# Editing a minibinder against an XRE family regulator

The target is a transcriptional regulator of the XRE family from Alphaproteobacteria, possibly just one domain of it. The site considered here spans strands, loops and helical surface, mixing nonpolar side chains with charged ones.

Target sequence: MTTQEMSRKHPVSGKDLLRGEREITLTFRGQMMRVMMPGWYAADDLTGDDGLHDPADMKISDRALNSLKAQAAGLLIPAEVKSIRKRLRITQREAGTIIGGGPNAFQKYETGDILVSKAIDTALRLLARDPARLQELRAEDPAARGG

Starting minibinder, 69 residues: ESEAEKEKRKLIEKARKYKKYLPEDFKGKDVREYFEDKIKEVLELKPSEEDKIQNLKKAIRYLSFFLKK

All structures and effects on binding described here are computed estimates, and none has been measured. Each variant is compared with the working design, the best one so far.

## 1. K58H and Y62H

The starting binder has no reliably predicted placement on the target, so what happens with K58H and Y62H in its third helix? The pair is predicted to be beneficial and becomes the working design. Binder H58 lies against target S61, D62 and L65, and binder H62 against target M58. Both hydrogen-bond to target D62, plausibly because histidine can donate to a carboxylate while its ring covers nearby surface.

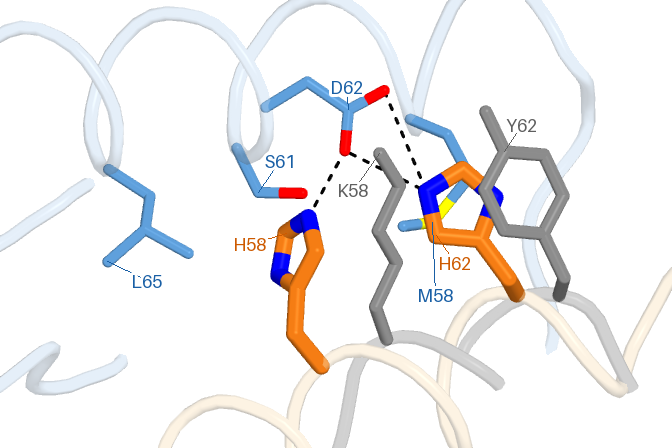
K58H and Y62H beside target M58, S61, D62 and L65, with old side chains gray, new ones orange and target residues blue. Each close-up shows one of several predicted models, with close polar atoms joined by dashes; the text counts only contacts that most of the models share.

## 2. Y21W and E50H

How does the binder take Y21W in helix 1 together with E50H in helix 3? It becomes a poorer predicted binder, and neither edit stays. Tryptophan rests on target P11 and V12 just as tyrosine does, and binder position 50 makes no consistent contact either way. The contacts leave the decline unexplained.

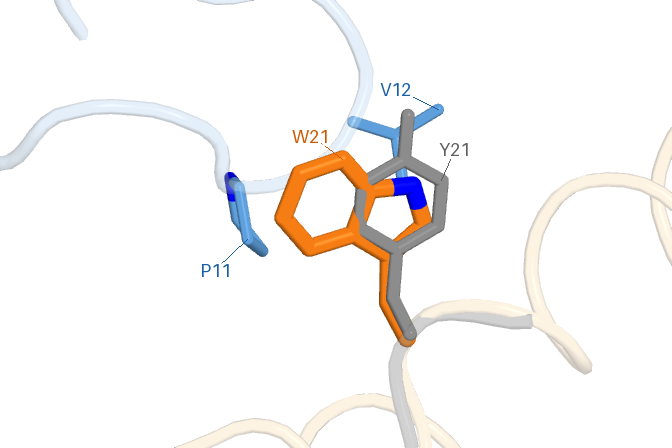
Y21W beside target P11 and V12.

## 3. Y21L and K68A

What about Y21L, paired with K68A in the binder's tail? This variant is predicted to be deleterious and is set aside. Leucine still meets target P11 and V12, while position 68 trades a glancing contact with target P11 for one with target R8. Binder D51 even gains contact with target R29. Leucine may cover its patch less well than a ring, but its effect is not isolated.

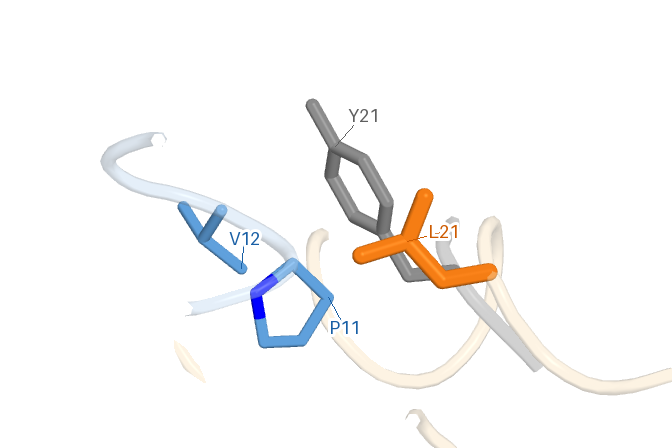
Y21L beside target P11 and V12.

## 4. Q54H and R61I

What follows from Q54H and R61I, both in helix 3? The pair is predicted to be deleterious and is discarded. The binder no longer has a dependable placement. In the working design, Q54 touches target L26 and hydrogen-bonds to the backbone of target T27. Binder R61 lies along target I24, H53 and M58, hydrogen-bonding to H53 and the G48 backbone. Isoleucine has neither arginine's reach nor its polar tip, a plausible cost, though Q54H may contribute.

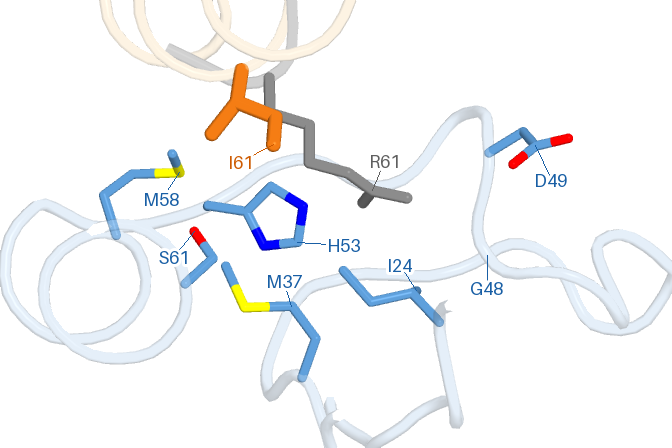
R61I, with the variant laid onto the earlier design's pose, near target I24, G48, H53 and M58.

## 5. H58Q and F65V

Where do H58Q and F65V take helix 3? They give a better predicted binder, and both are carried forward. Glutamine keeps the hydrogen bond to target D62 and adds one to target S61. Binder F65 touches only target P55, whereas valine nestles among target H53, P55 and M58, perhaps because it lets the helix sit closer. Elsewhere, binder Q54 reaches target L65, while binder R61 loses its contact with target I24 and its hydrogen bond to target H53.

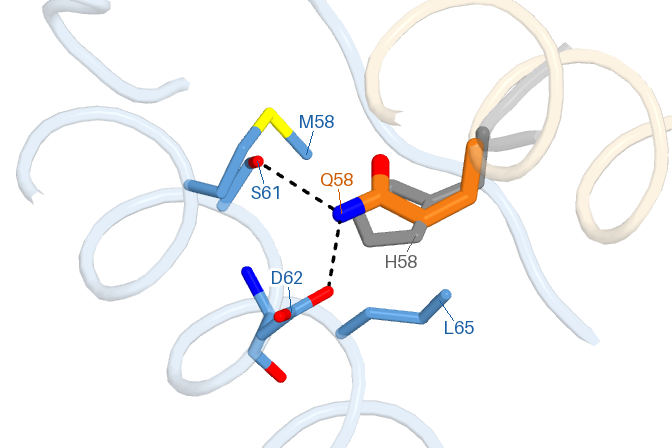
H58Q beside target M58, S61, D62 and L65.

## 6. K10R and S64T

Do the conservative edits K10R in helix 1 and S64T in helix 3 matter? Together they are predicted to be beneficial, and they join the working design. Binder K10 has no lasting partner, but arginine forms a salt bridge with target D49, as binder K14 now does too. Threonine preserves serine's contact with target L52 and its hydrogen bond to the target H53 backbone. Charge pairing is the visible difference, though neither edit is tested alone.

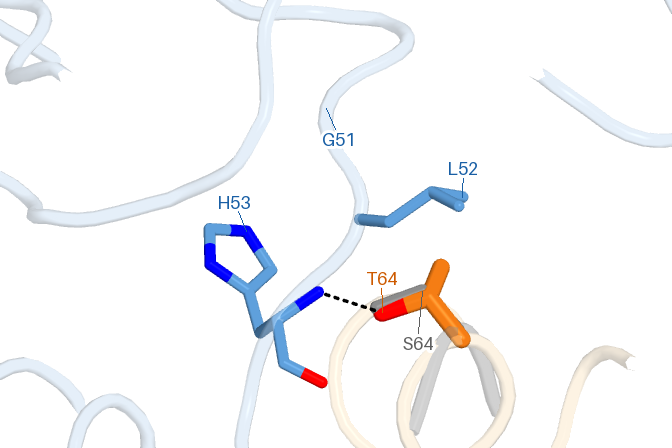
S64T beside target G51, L52 and H53.

## 7. K17E and K69E

What does reversing charge with K17E and K69E do? The predicted effect is neutral, so the working design stands. In helix 1, E17 leans on target V12, which lysine only grazes. At the binder's end, E69 brushes target R8 and K9 without forming a salt bridge. Both positions seem peripheral.

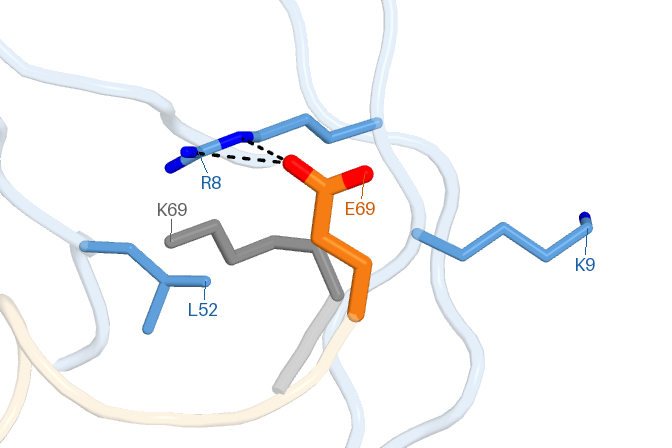
K69E near target R8, K9 and L52.

## 8. R10M and V65N

How do R10M and V65N fare? The result is a poorer predicted binder, which is not kept. Uncharged methionine loses the salt bridge to target D49, and binder K14's bridge to that residue goes too. Asparagine retains target P55 but lets go of target H53 and M58, suggesting that a polar amide suits this niche less than valine. Binder Q58 gains contact with target M58, evidently without making up the difference.

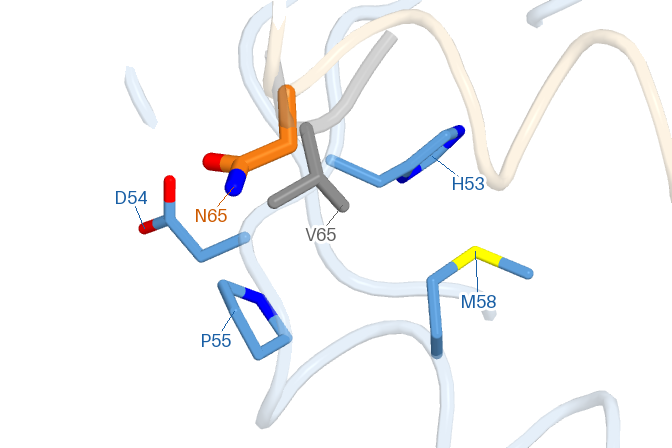
V65N beside target H53, D54, P55 and M58.

## 9. Y18T and K68I

What comes of Y18T in helix 1 with K68I in the tail? This pair is predicted to be strongly deleterious and is dropped. Tyrosine lies against target H10 and V12, contacts the short threonine cannot sustain, and binder K14 loses its salt bridges to target D49 and D50. The tail gains, with I68 meeting target W40, L52 and H53, and binder L67 reaching L52. A loosened helix 1 may outweigh that new nonpolar contact.

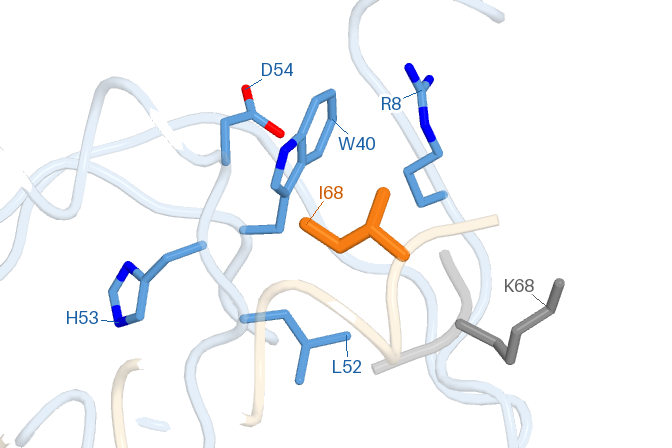
K68I, with the old binder laid onto the new pose, near target W40, L52 and H53.

## 10. R61Q and L67F

How does the interface respond to R61Q and the tail edit L67F? The combination is predicted to be deleterious, and the working design is unchanged. Glutamine keeps arginine's contacts with target H53 and M58. Phenylalanine keeps leucine's contact with target P11 and adds target L52. No lost contact explains the result, though removing a positive charge near an acidic surface might matter.

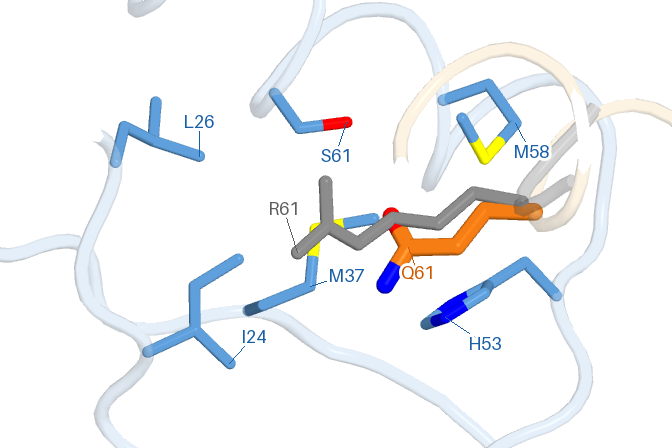
R61Q near target I24, H53 and M58.

## 11. Y18H and Y21W

What if Y18H and Y21W exchange both rings in helix 1? The variant is predicted to be neutral and is not adopted. Histidine maintains contact with target H10 and V12, while tryptophan holds target P11 but loses V12. Elsewhere, binder L45 gains contacts with target F28, R29 and K69, and binder D51 loses a salt bridge to target R29. Other rings appear tolerable here, so Y21W need not have caused the decline in variant 2.

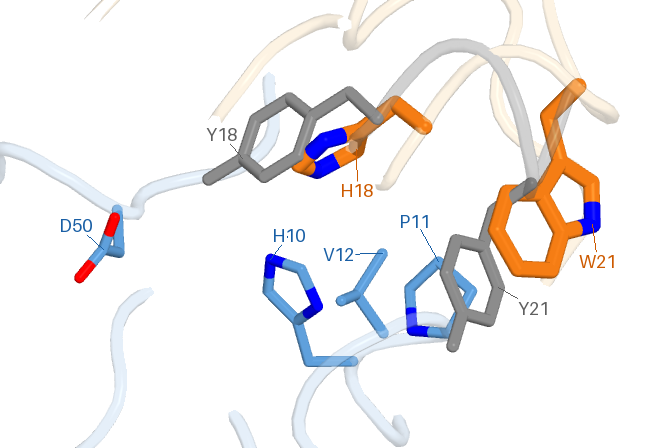
Y18H and Y21W beside target H10, P11, V12 and D50.

## 12. Q54S and K69Q

What is the effect of Q54S with K69Q? It is predicted to be neutral, and the working design remains. Serine gives up glutamine's contacts with target L26 and L65 but keeps the hydrogen bond to the target T27 backbone, which may be this position's main job. Binder position 69 has no regular partner before or after.

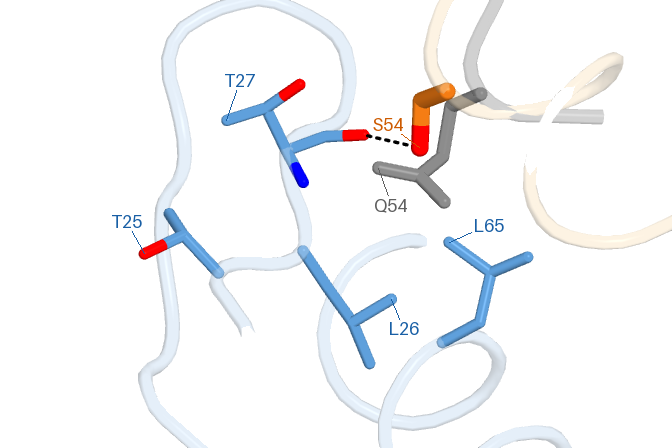
Q54S near target T25, L26, T27 and L65.

## 13. F26E and Q54S

And if Q54S comes with F26E in helix 2? This is a better predicted binder, and both edits are retained. Serine again keeps only the hydrogen bond to target T27, and binder D51 loses its salt bridge to target R29. Binder position 26 makes no persistent target contact with either side chain. Comparison with variant 12 hints at an indirect effect of F26E, but the contacts do not explain it.

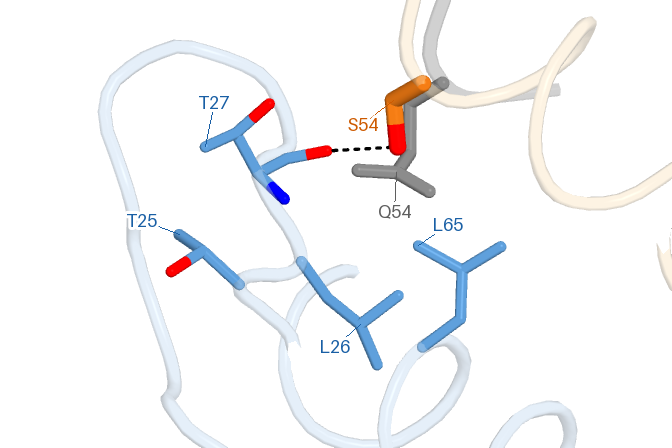
Q54S, here accompanying F26E, near target T25, L26, T27 and L65.

## 14. E3P and K17I

How does helix 1 handle E3P and K17I? The pair is predicted to be deleterious and is left behind. Isoleucine gains a contact with target V12, while binder position 3 stays clear of the target. The contacts offer no reason for the decline, though proline might disturb the start of the helix.

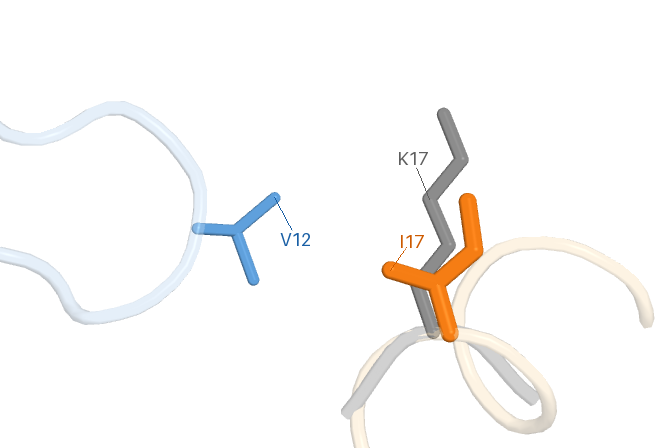
K17I beside target V12.

## 15. K14A and E50Q

What happens when K14A and E50Q each remove a charge? The variant is a much poorer predicted binder and is rejected. Binder K14 forms salt bridges with target D49 and D50 and hydrogen-bonds to the D49 backbone; alanine does none of this. Binder R10 also loses target D49, binder V65 loses target H53, and position 50 loses target T27. New contacts from binder D51 to target R29 and binder Q58 to target L65 do not compensate. Lost charge pairing is the likeliest cause, though E50Q may share responsibility.

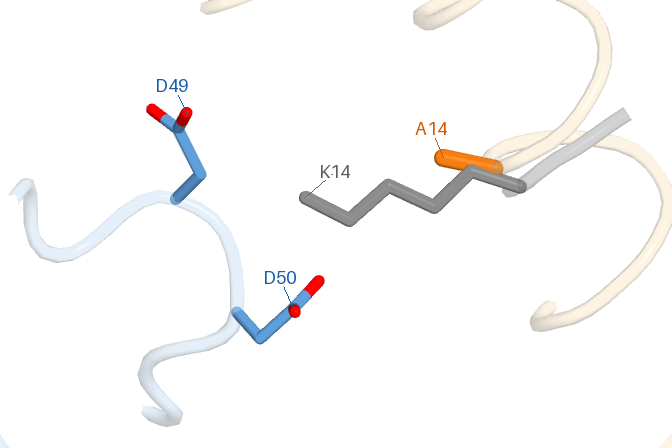
K14A beside target D49 and D50.

## 16. N55A, K68P and K69Q

What do N55A in helix 3 and K68P and K69Q in the tail do together? They are predicted to be beneficial and enter the working design. Proline settles against target P11, where lysine has no stable contact, and Q69 rests on target R8, which lysine only skims. Binder position 55 stays out of contact. Proline may steady the tail and alanine may favor the helix, but the credit cannot be divided.

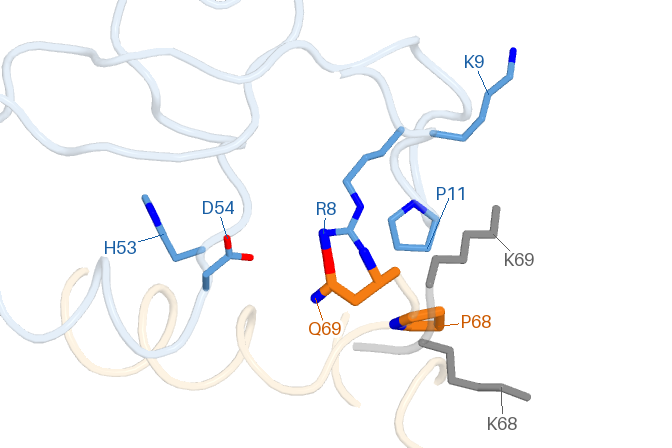
K68P and K69Q near target R8, K9 and P11.

## 17. Y18A and Q58Y

What results when Y18A removes a ring and Q58Y adds one? The predicted effect is strongly deleterious, and neither is kept. Alanine loses tyrosine's hydrogen bond and close contact with target H10 and only grazes target V12. Binder K14 also loses its bridge to target D49. Binder Y58 covers target S61, D62 and L65, hydrogen-bonding to D62 but no longer to S61. The resemblance to variant 9 suggests that losing the ring at 18 is costly.

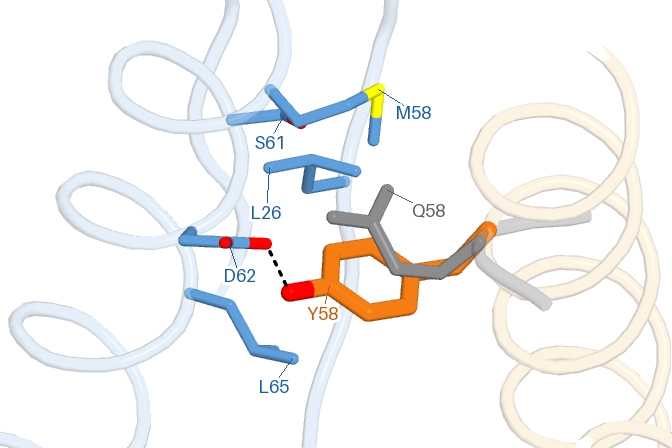
Q58Y near target L26, M58, S61, D62 and L65.

## What this target wants

The best design is variant 16, a far better predicted binder than the start, with a confidently modelled interface.

Final sequence: ESEAEKEKRRLIEKARKYKKYLPEDEKGKDVREYFEDKIKEVLELKPSEEDKISALKQAIRHLTVFLPQ

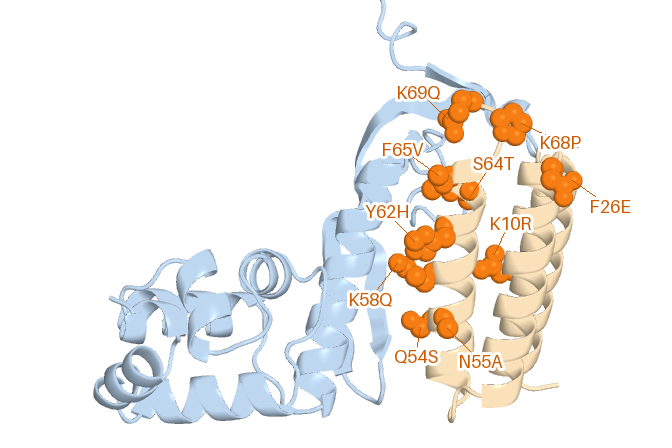
The final complex, with the target pale blue, the binder pale orange and side chains that differ from the start as orange spheres.

On binder helix 1, the predictions favor positive side chains, R10 and K14, facing the target's acidic D49 and D50. They also favor rings at 18 and 21, over target H10, P11 and V12.

On helix 3, they favor polar groups that can hydrogen-bond: D51 and S54 to the backbone of target R29 and T27, Q58 to target S61 and D62, H62 to target D62, and T64 to the target H53 backbone. The long R61 lies across target I24, H53 and M58, and the compact, nonpolar V65 fits among target H53, P55 and M58. In the tail, binder L67 and P68 meet target P11, and binder Q69 meets target R8.

The predictions argue most strongly against small residues at binder positions 14 and 18, and also against removing the charge at 10 or 61 or placing asparagine at 65. Added nonpolar contact at 17, 67 or 68 does not by itself ensure a better predicted binder. Since every variant combines edits, these preferences remain inferences.